Mutating a nanobody against an ABM domain-containing protein

The target, an ABM domain-containing protein: MYGTLARARVKPGKADELARVFEQNVELPEGSISVSVLRTDSDPDQVFITGVFASREAYQRNAASPEQDARFRRMRELLVADPEWHDGEVIFARHRAEAESRA

The starting binder, a nanobody: EVQLVESGGGVVQPGGSLRLSCAASGSTVSGKIMAWYRQAPGKQRELVALIGIDGSTESADSVKGRFTISRVNAKDTVYLQMNSLRPEDTALYYCYMFEKGTSYRGYYWGQGTLVTVSS

Computed backbone of the complex, before any changes:
Amino acid sequence: MYGTLARARVKPGKADELARVFEQNVELPEGSISVSVLRTDSDPDQVFITGVFASREAYQRNAASPEQDARFRRMRELLVADPEWHDGEVIFARHRAEAESRA
Amino acid sequence: EVQLVESGGGVVQPGGSLRLSCAASGSTVSGKIMAWYRQAPGKQRELVALIGIDGSTESADSVKGRFTISRVNAKDTVYLQMNSLRPEDTALYYCYMFEKGTSYRGYYWGQGTLVTVSS
């Protein structure tokens, strides 16, 4: 697995609107495993965006694509500056299989 | 300013070969994702081949086994070796560079070089 941890600053009060842009991008790119946006408690206009892909190749193909550039520019309208991109290999991940036992 | 200049296009018979070149200036090809895209008349631009930062390569299913992307860092040049050309390979071929840094992502296109495969 391979991906990015991007640190970004939203325009004042726009964190919820940023989350809606992600929600409205219903289809995840090919090879995407997960996407999350975390708003920090210490600064409500600071977010960390994670994107994890099945492979380095899937990540690179998406990140470099003109289609991803277009999708990113829509999100960029809500940011004060370009994100800090921290690309890397996922060297450990585990999730709890939360019970989907609720009816 | 980053510039990508393609060359090597031309008219070729079916089954023939061509090698396209993409010379970069204002930046290096090392440490970048480089790609070739093509656009046939009346069609959408499509990815043909990509070479990643680590030198790994991928190509579209329609050209697998026939087209090979390569990079020579010392010349700041990317190549597309096209073998067993078919009439459906006729298109304008574009060099493309994706460049990234900690706080930067850049997307650059060449002007294209025409490949015509016809008898």

The site combines a helical stretch of the target, from R56 to F72, with strand residues including Y2 and E84 to D87. The binder meets it with all three CDR loops and with framework residues Y37 and W109. Numbering runs sequentially along each chain, not by an antibody scheme. Every mutation is in the binder, and each mutant is made from, and compared with, the best design so far. All structures and binding changes here are computational predictions, not observations.

1. Is it correct to say that Y to F at position 96, with S to P at 103, outperforms the starting design? Result: Incorrect; it is predicted to underperform. In CDR3, Y96 packs against target A64 and hydrogen-bonds to its backbone, while S103 grazes target residues 82 to 84. Phenylalanine lacks the hydroxyl and proline restricts the loop. The mutant has no reliable placement, and we cannot say which change is responsible.

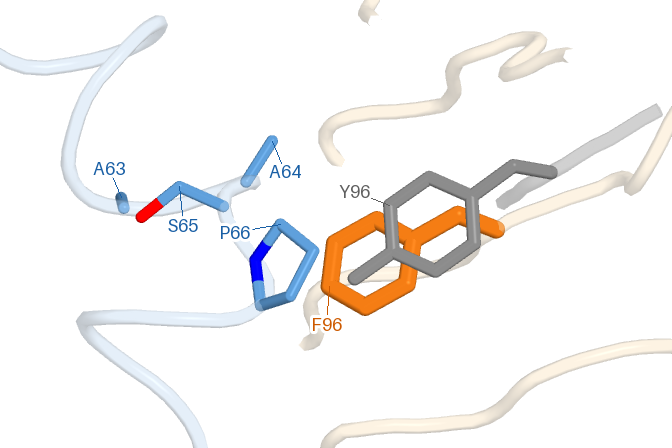
Y to F at position 96 beside target A63 to P66, with the old side chain gray, the new one orange and the target's residues blue. Throughout, dashed lines are the polar contacts of just the one model drawn; some don't hold up in repeat predictions, and the text doesn't count them.

2. Consider Y to W at position 96 with K to Y at 100. Does the pair raise, lower or preserve binding? Result: It lowers predicted binding. A larger ring replaces the tyrosine against target A64, and CDR3 gives up the charge that pairs K100 with target D87. Either could explain why the model finds no convincing complex.

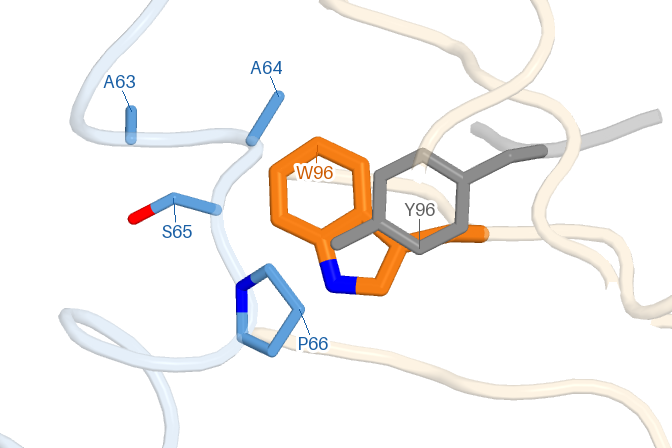
Y to W at position 96, near target A63 to P66.

3. Does Y to H at position 107 represent an improvement? Result: No; predicted binding is neither better nor worse. Both rings pack against target D69 from CDR3, so the smaller one seems to do the same job here. We keep the starting design.

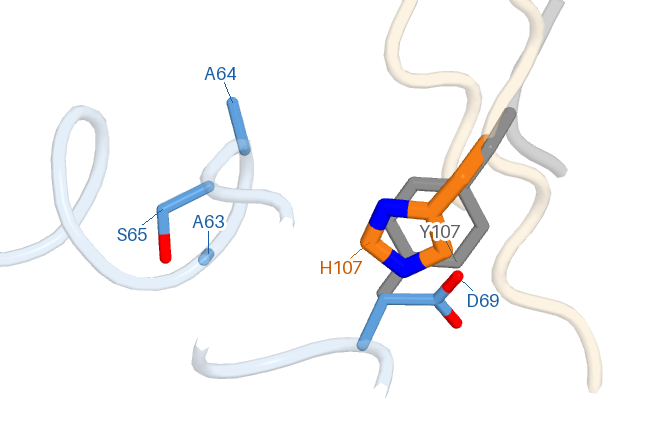
Y to H at position 107, with target A63 to S65 and D69.

4. If S to N at position 56 were adopted, would it be worth keeping? Result: Not especially; computed binding barely changes. This CDR2 serine makes no lasting contact, and asparagine only brushes target E57.

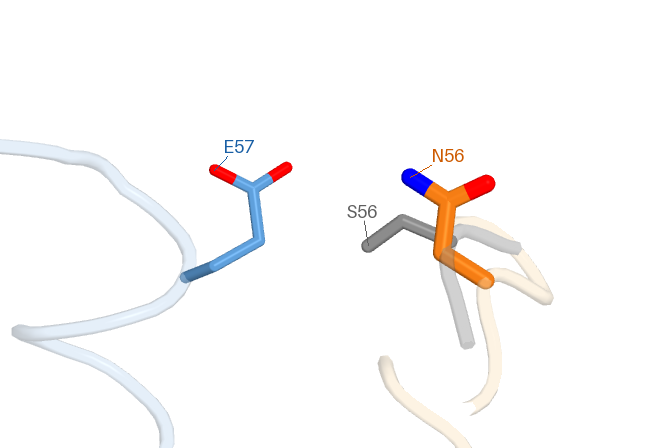
S to N at position 56, beside target E57.

5. How would you characterise the impact of F to I at position 98, with R to Q at 105, on the bound state? Result: It is predicted to be destabilised. In CDR3, F98 covers target A63 and A64, while R105 hydrogen-bonds to target Y59, lies against W85 and forms a salt bridge with D87. Removing an aromatic ring and a positive charge together leaves the binder's position uncertain, and their effects cannot be separated.

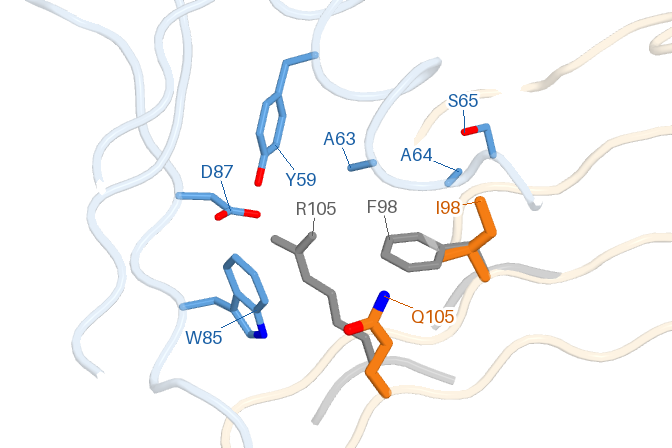
F to I at 98 and R to Q at 105, overlaid on the earlier pose near target Y59, A63, A64, W85 and D87.

6. Does R to F at position 105, with Y to E at 107, gain or lose affinity? Result: It loses predicted affinity, and no dependable arrangement emerges. Phenylalanine cannot replace the salt bridge to target D87, and glutamate brings negative charge to where tyrosine rested on target D69. Both are plausible costs.

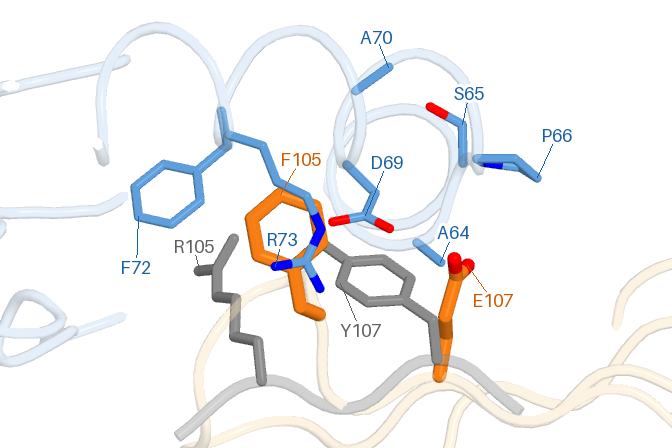
R to F at 105 and Y to E at 107, overlaid on the earlier pose near target P66, D69, F72 and R73.

7. Is it correct that T to Y at position 102 outperforms the best design so far? Result: Incorrect; the model ranks it lower. T102 in CDR3 packs on target E84 and makes a backbone-to-backbone hydrogen bond with target W85. Tyrosine has the same backbone atoms, yet the mutant cannot be placed with confidence. Perhaps its bulk prevents that close approach.

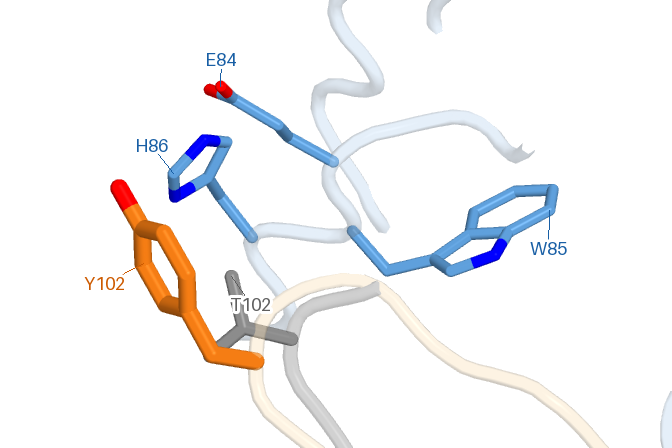
T to Y at position 102, beside target E84, W85 and H86.

8. Consider S to T at position 56. Does it raise, lower or preserve binding? Result: It preserves predicted binding. Neither residue holds a contact with the target. As with asparagine, a small polar substitution here makes little difference.

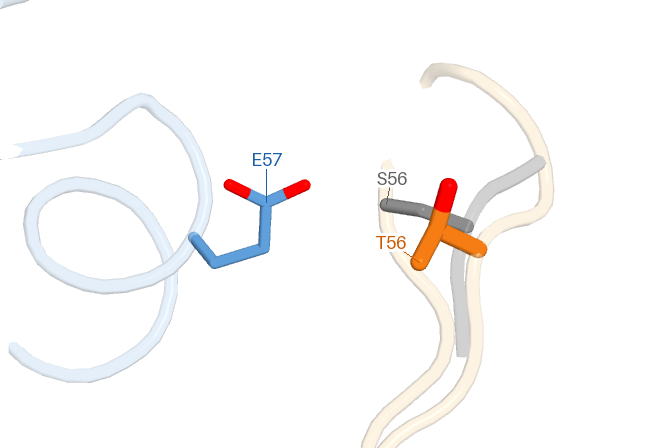
S to T at position 56, near target E57.

9. Does G to S at position 52, with Y to E at 96, represent an improvement? Result: No, a predicted regression, with no trustworthy bound structure. G52 in CDR2 just reaches target Q60, so a side chain might crowd it. Glutamate, meanwhile, puts a charge where a ring covered target A64. Neither is tested alone.

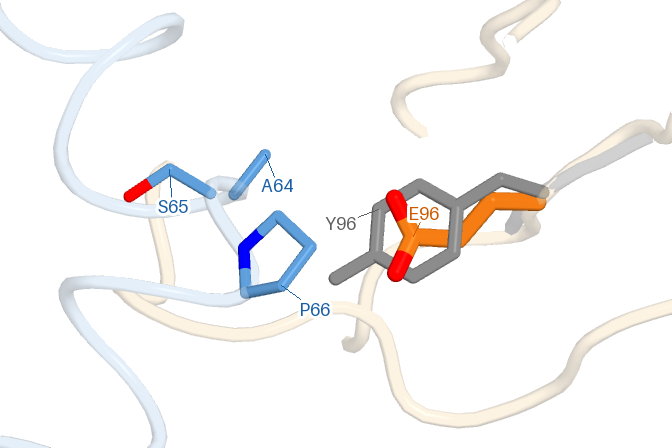
Y to E at position 96, overlaid on the earlier pose beside target A64 to P66.

10. Would I to F at position 53 be worth keeping? Result: Yes, predicted binding improves. Isoleucine in CDR2 offers only a backbone hydrogen bond to target Q60. Phenylalanine keeps it and packs against target Y2, R56, Y59 and Q60, suggesting that the broad ring covers surface left unused. Elsewhere, binder K100, R105 and Y107 gain packing on target D87, F72 and Q68 respectively, although R105 loses its hydrogen bond to target Y59. This becomes the best design so far.

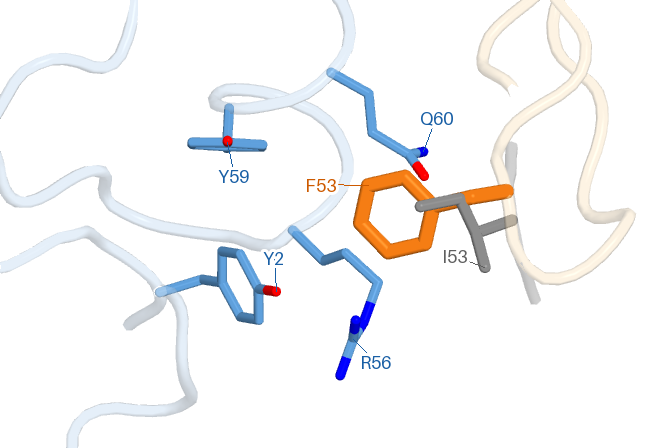
I to F at position 53, among target Y2, R56, Y59 and Q60.

11. What is the impact of I to Q at position 33 on the bound state? Result: It is strongly destabilised in the prediction. I33 in CDR1 packs against target Q60; with glutamine, the model cannot settle on a complex. A polar neighbour does not necessarily call for a polar partner, and this spot probably needs a compact hydrophobic group.

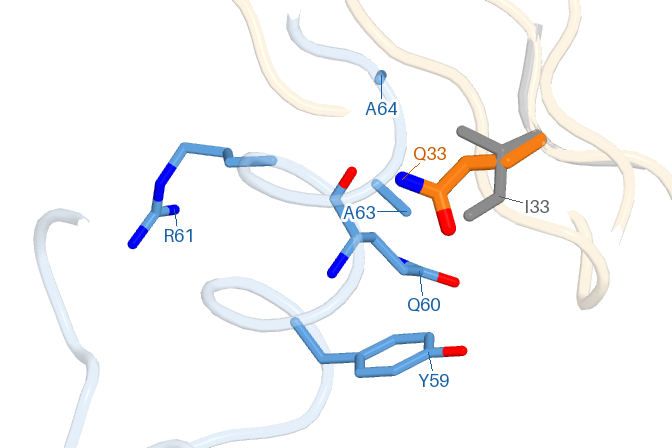
I to Q at position 33, overlaid on the earlier pose near target Y59, Q60, R61 and A64.

12. Does F to Y at position 98 gain or lose affinity? Result: It is expected to lose affinity. F98 rests on target A63, and adding just a hydroxyl leaves the binding mode in doubt. That group may lack room or a hydrogen-bonding partner.

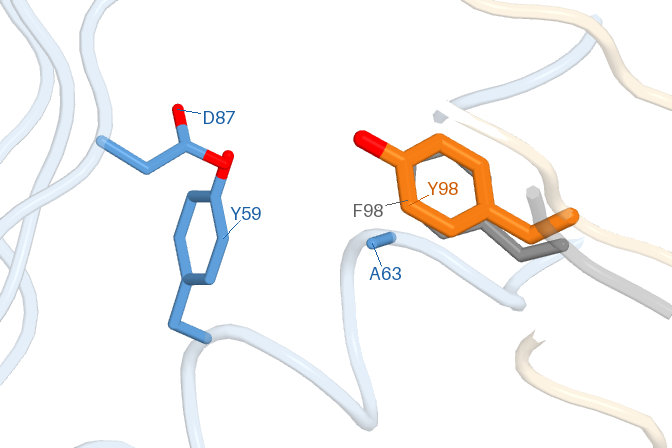
F to Y at position 98, with target Y59, A63 and D87.

13. Is it correct that Y to F at position 96, now alone, outperforms the best design so far? Result: Correct, according to the model. The ring still packs on target A64, while its hydrogen bond, now to the backbone of target A63, disappears, as does the packing of binder K100 on target D87. These losses do not explain the gain, but the hydroxyl appears dispensable. Mutant 1 may therefore have suffered from its proline, though it also lacked F53. We carry F96 forward.

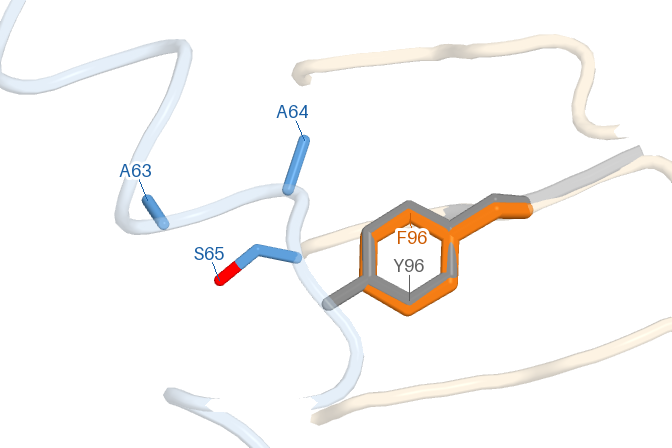
Y to F at position 96, beside target A63, A64 and S65.

14. Consider Y to H at position 107 on this background. Does it raise, lower or preserve binding? Result: It lowers predicted binding. Tyrosine now spans target Q68, D69 and F72; histidine keeps only D69 and adds a hydrogen bond to the backbone of target A63. Binder K100 and R105 recover contacts with target D87 and Y59. The lost packing may outweigh these gains, whereas in mutant 3 there was less to lose.

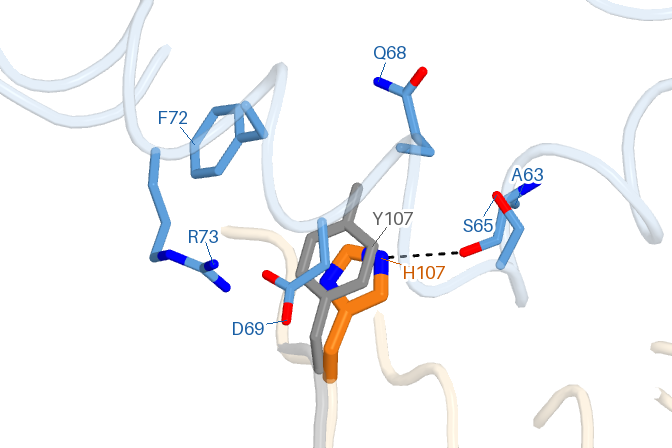
Y to H at position 107, with target A63, Q68, D69 and F72.

15. Does K to Q at position 32, with S to T at 103, represent an improvement? Result: Yes, a predicted improvement, and both are kept. Position 32 in CDR1 makes no stable contact either way, and T103, much like serine, skims target D82 and P83. Elsewhere, binder L50 gains packing on target R61, and K100 on target Y59 and D87, while binder Y37 and R105 lose theirs on target A64 and F72. The benefit seems indirect and cannot be assigned to either mutation.

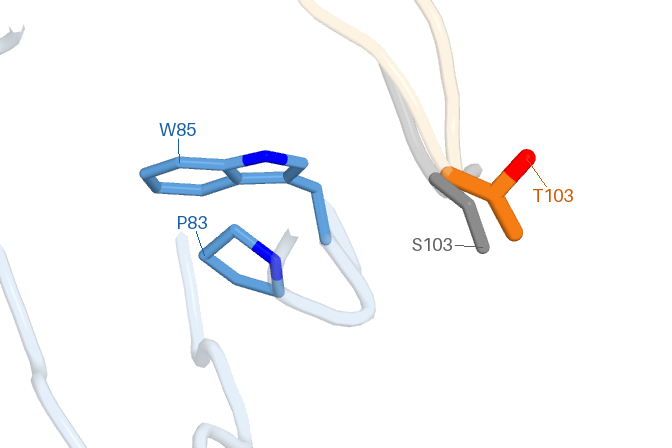
S to T at position 103, near target P83 and W85.

16. Would Y to N at position 104, with Y to H at 107, be worth keeping? Result: Yes, computed binding improves, so both go forward. In CDR3, Y104 grazes target D82, while asparagine has no steady contact. This time histidine bonds to the backbone of target A63 and also retains the packing on Q68, D69 and F72. Binder I33 and F98 gain target Y59 and F72, and L50 trades target R61 for A64. Histidine's value appears to depend on its surroundings, and neither mutation earns sole credit.

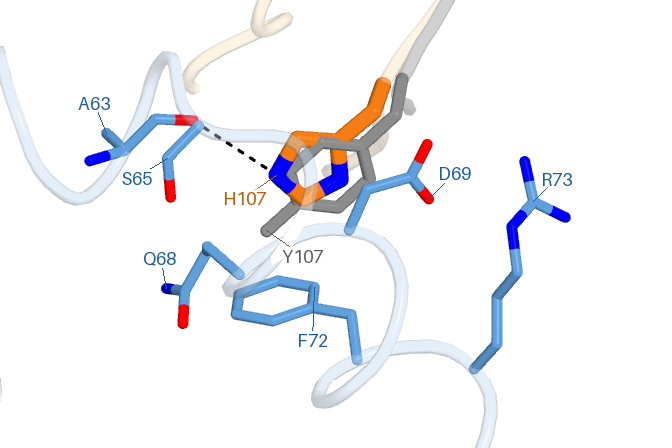
Y to H at position 107, among target A63, Q68, D69 and F72.

17. How would you characterise the impact of L to I at position 50 with F to Y at 98? Result: The modelled bound state is greatly destabilised. In CDR2, position 50 keeps target Q60 but exchanges A64 for R61, while position 98 keeps target A63 and loses F72. Binder H107 gains a hydrogen bond to target D69, but binder I33, S56 and E58 lose contacts with target Y59, Q60 and R61 respectively. Tyrosine at 98 is suspect given mutant 12, though isoleucine may contribute.

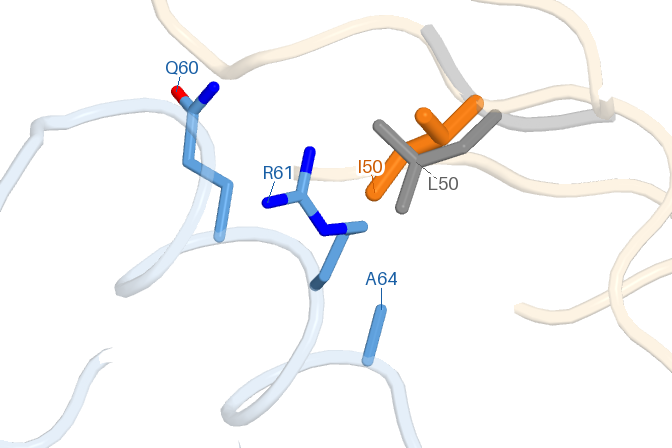
L to I at position 50, beside target Q60, R61 and A64.

The best design overall is mutant 16, carrying Q32, F53, F96, T103, N104 and H107. Its modelled interface is confident, and it is predicted to bind far better than the start.

Its sequence: EVQLVESGGGVVQPGGSLRLSCAASGSTVSGQIMAWYRQAPGKQRELVALIGFDGSTESADSVKGRFTISRVNAKDTVYLQMNSLRPEDTALYYCFMFEKGTTNRGHYWGQGTLVTVSS

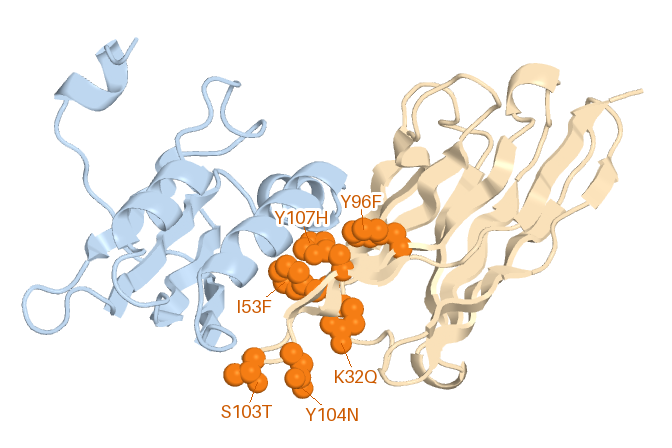
The final complex, target pale blue and binder pale orange, with side chains that differ from the start as orange spheres.

What does this target want? Along its helical surface, the predictions favor hydrophobic packing: phenylalanine at binder position 53 against target Y2, R56, Y59 and Q60, isoleucine at 33 and leucine at 50 around target Q60, and phenylalanines at 96 and 98 over target A64, A63 and F72. Binder Y37 and W109 cover target P66. Position 107 suits a ring that reaches target Q68, D69 and F72, with histidine favored only in the final context.

The favored design also matches charges, pairing binder K100 and R105 with target D87, and binder D54 and E58 with target R56 and R61. A small residue at 102 holds the backbone bond to target W85.

The predictions argue against glutamine at 33, tyrosine at 98 and tyrosine at 102. More tentatively, because these changes come only in pairs, they discourage removing the positive charge at 100 or 105, proline at 103, tryptophan at 96, and glutamate at 96 or 107.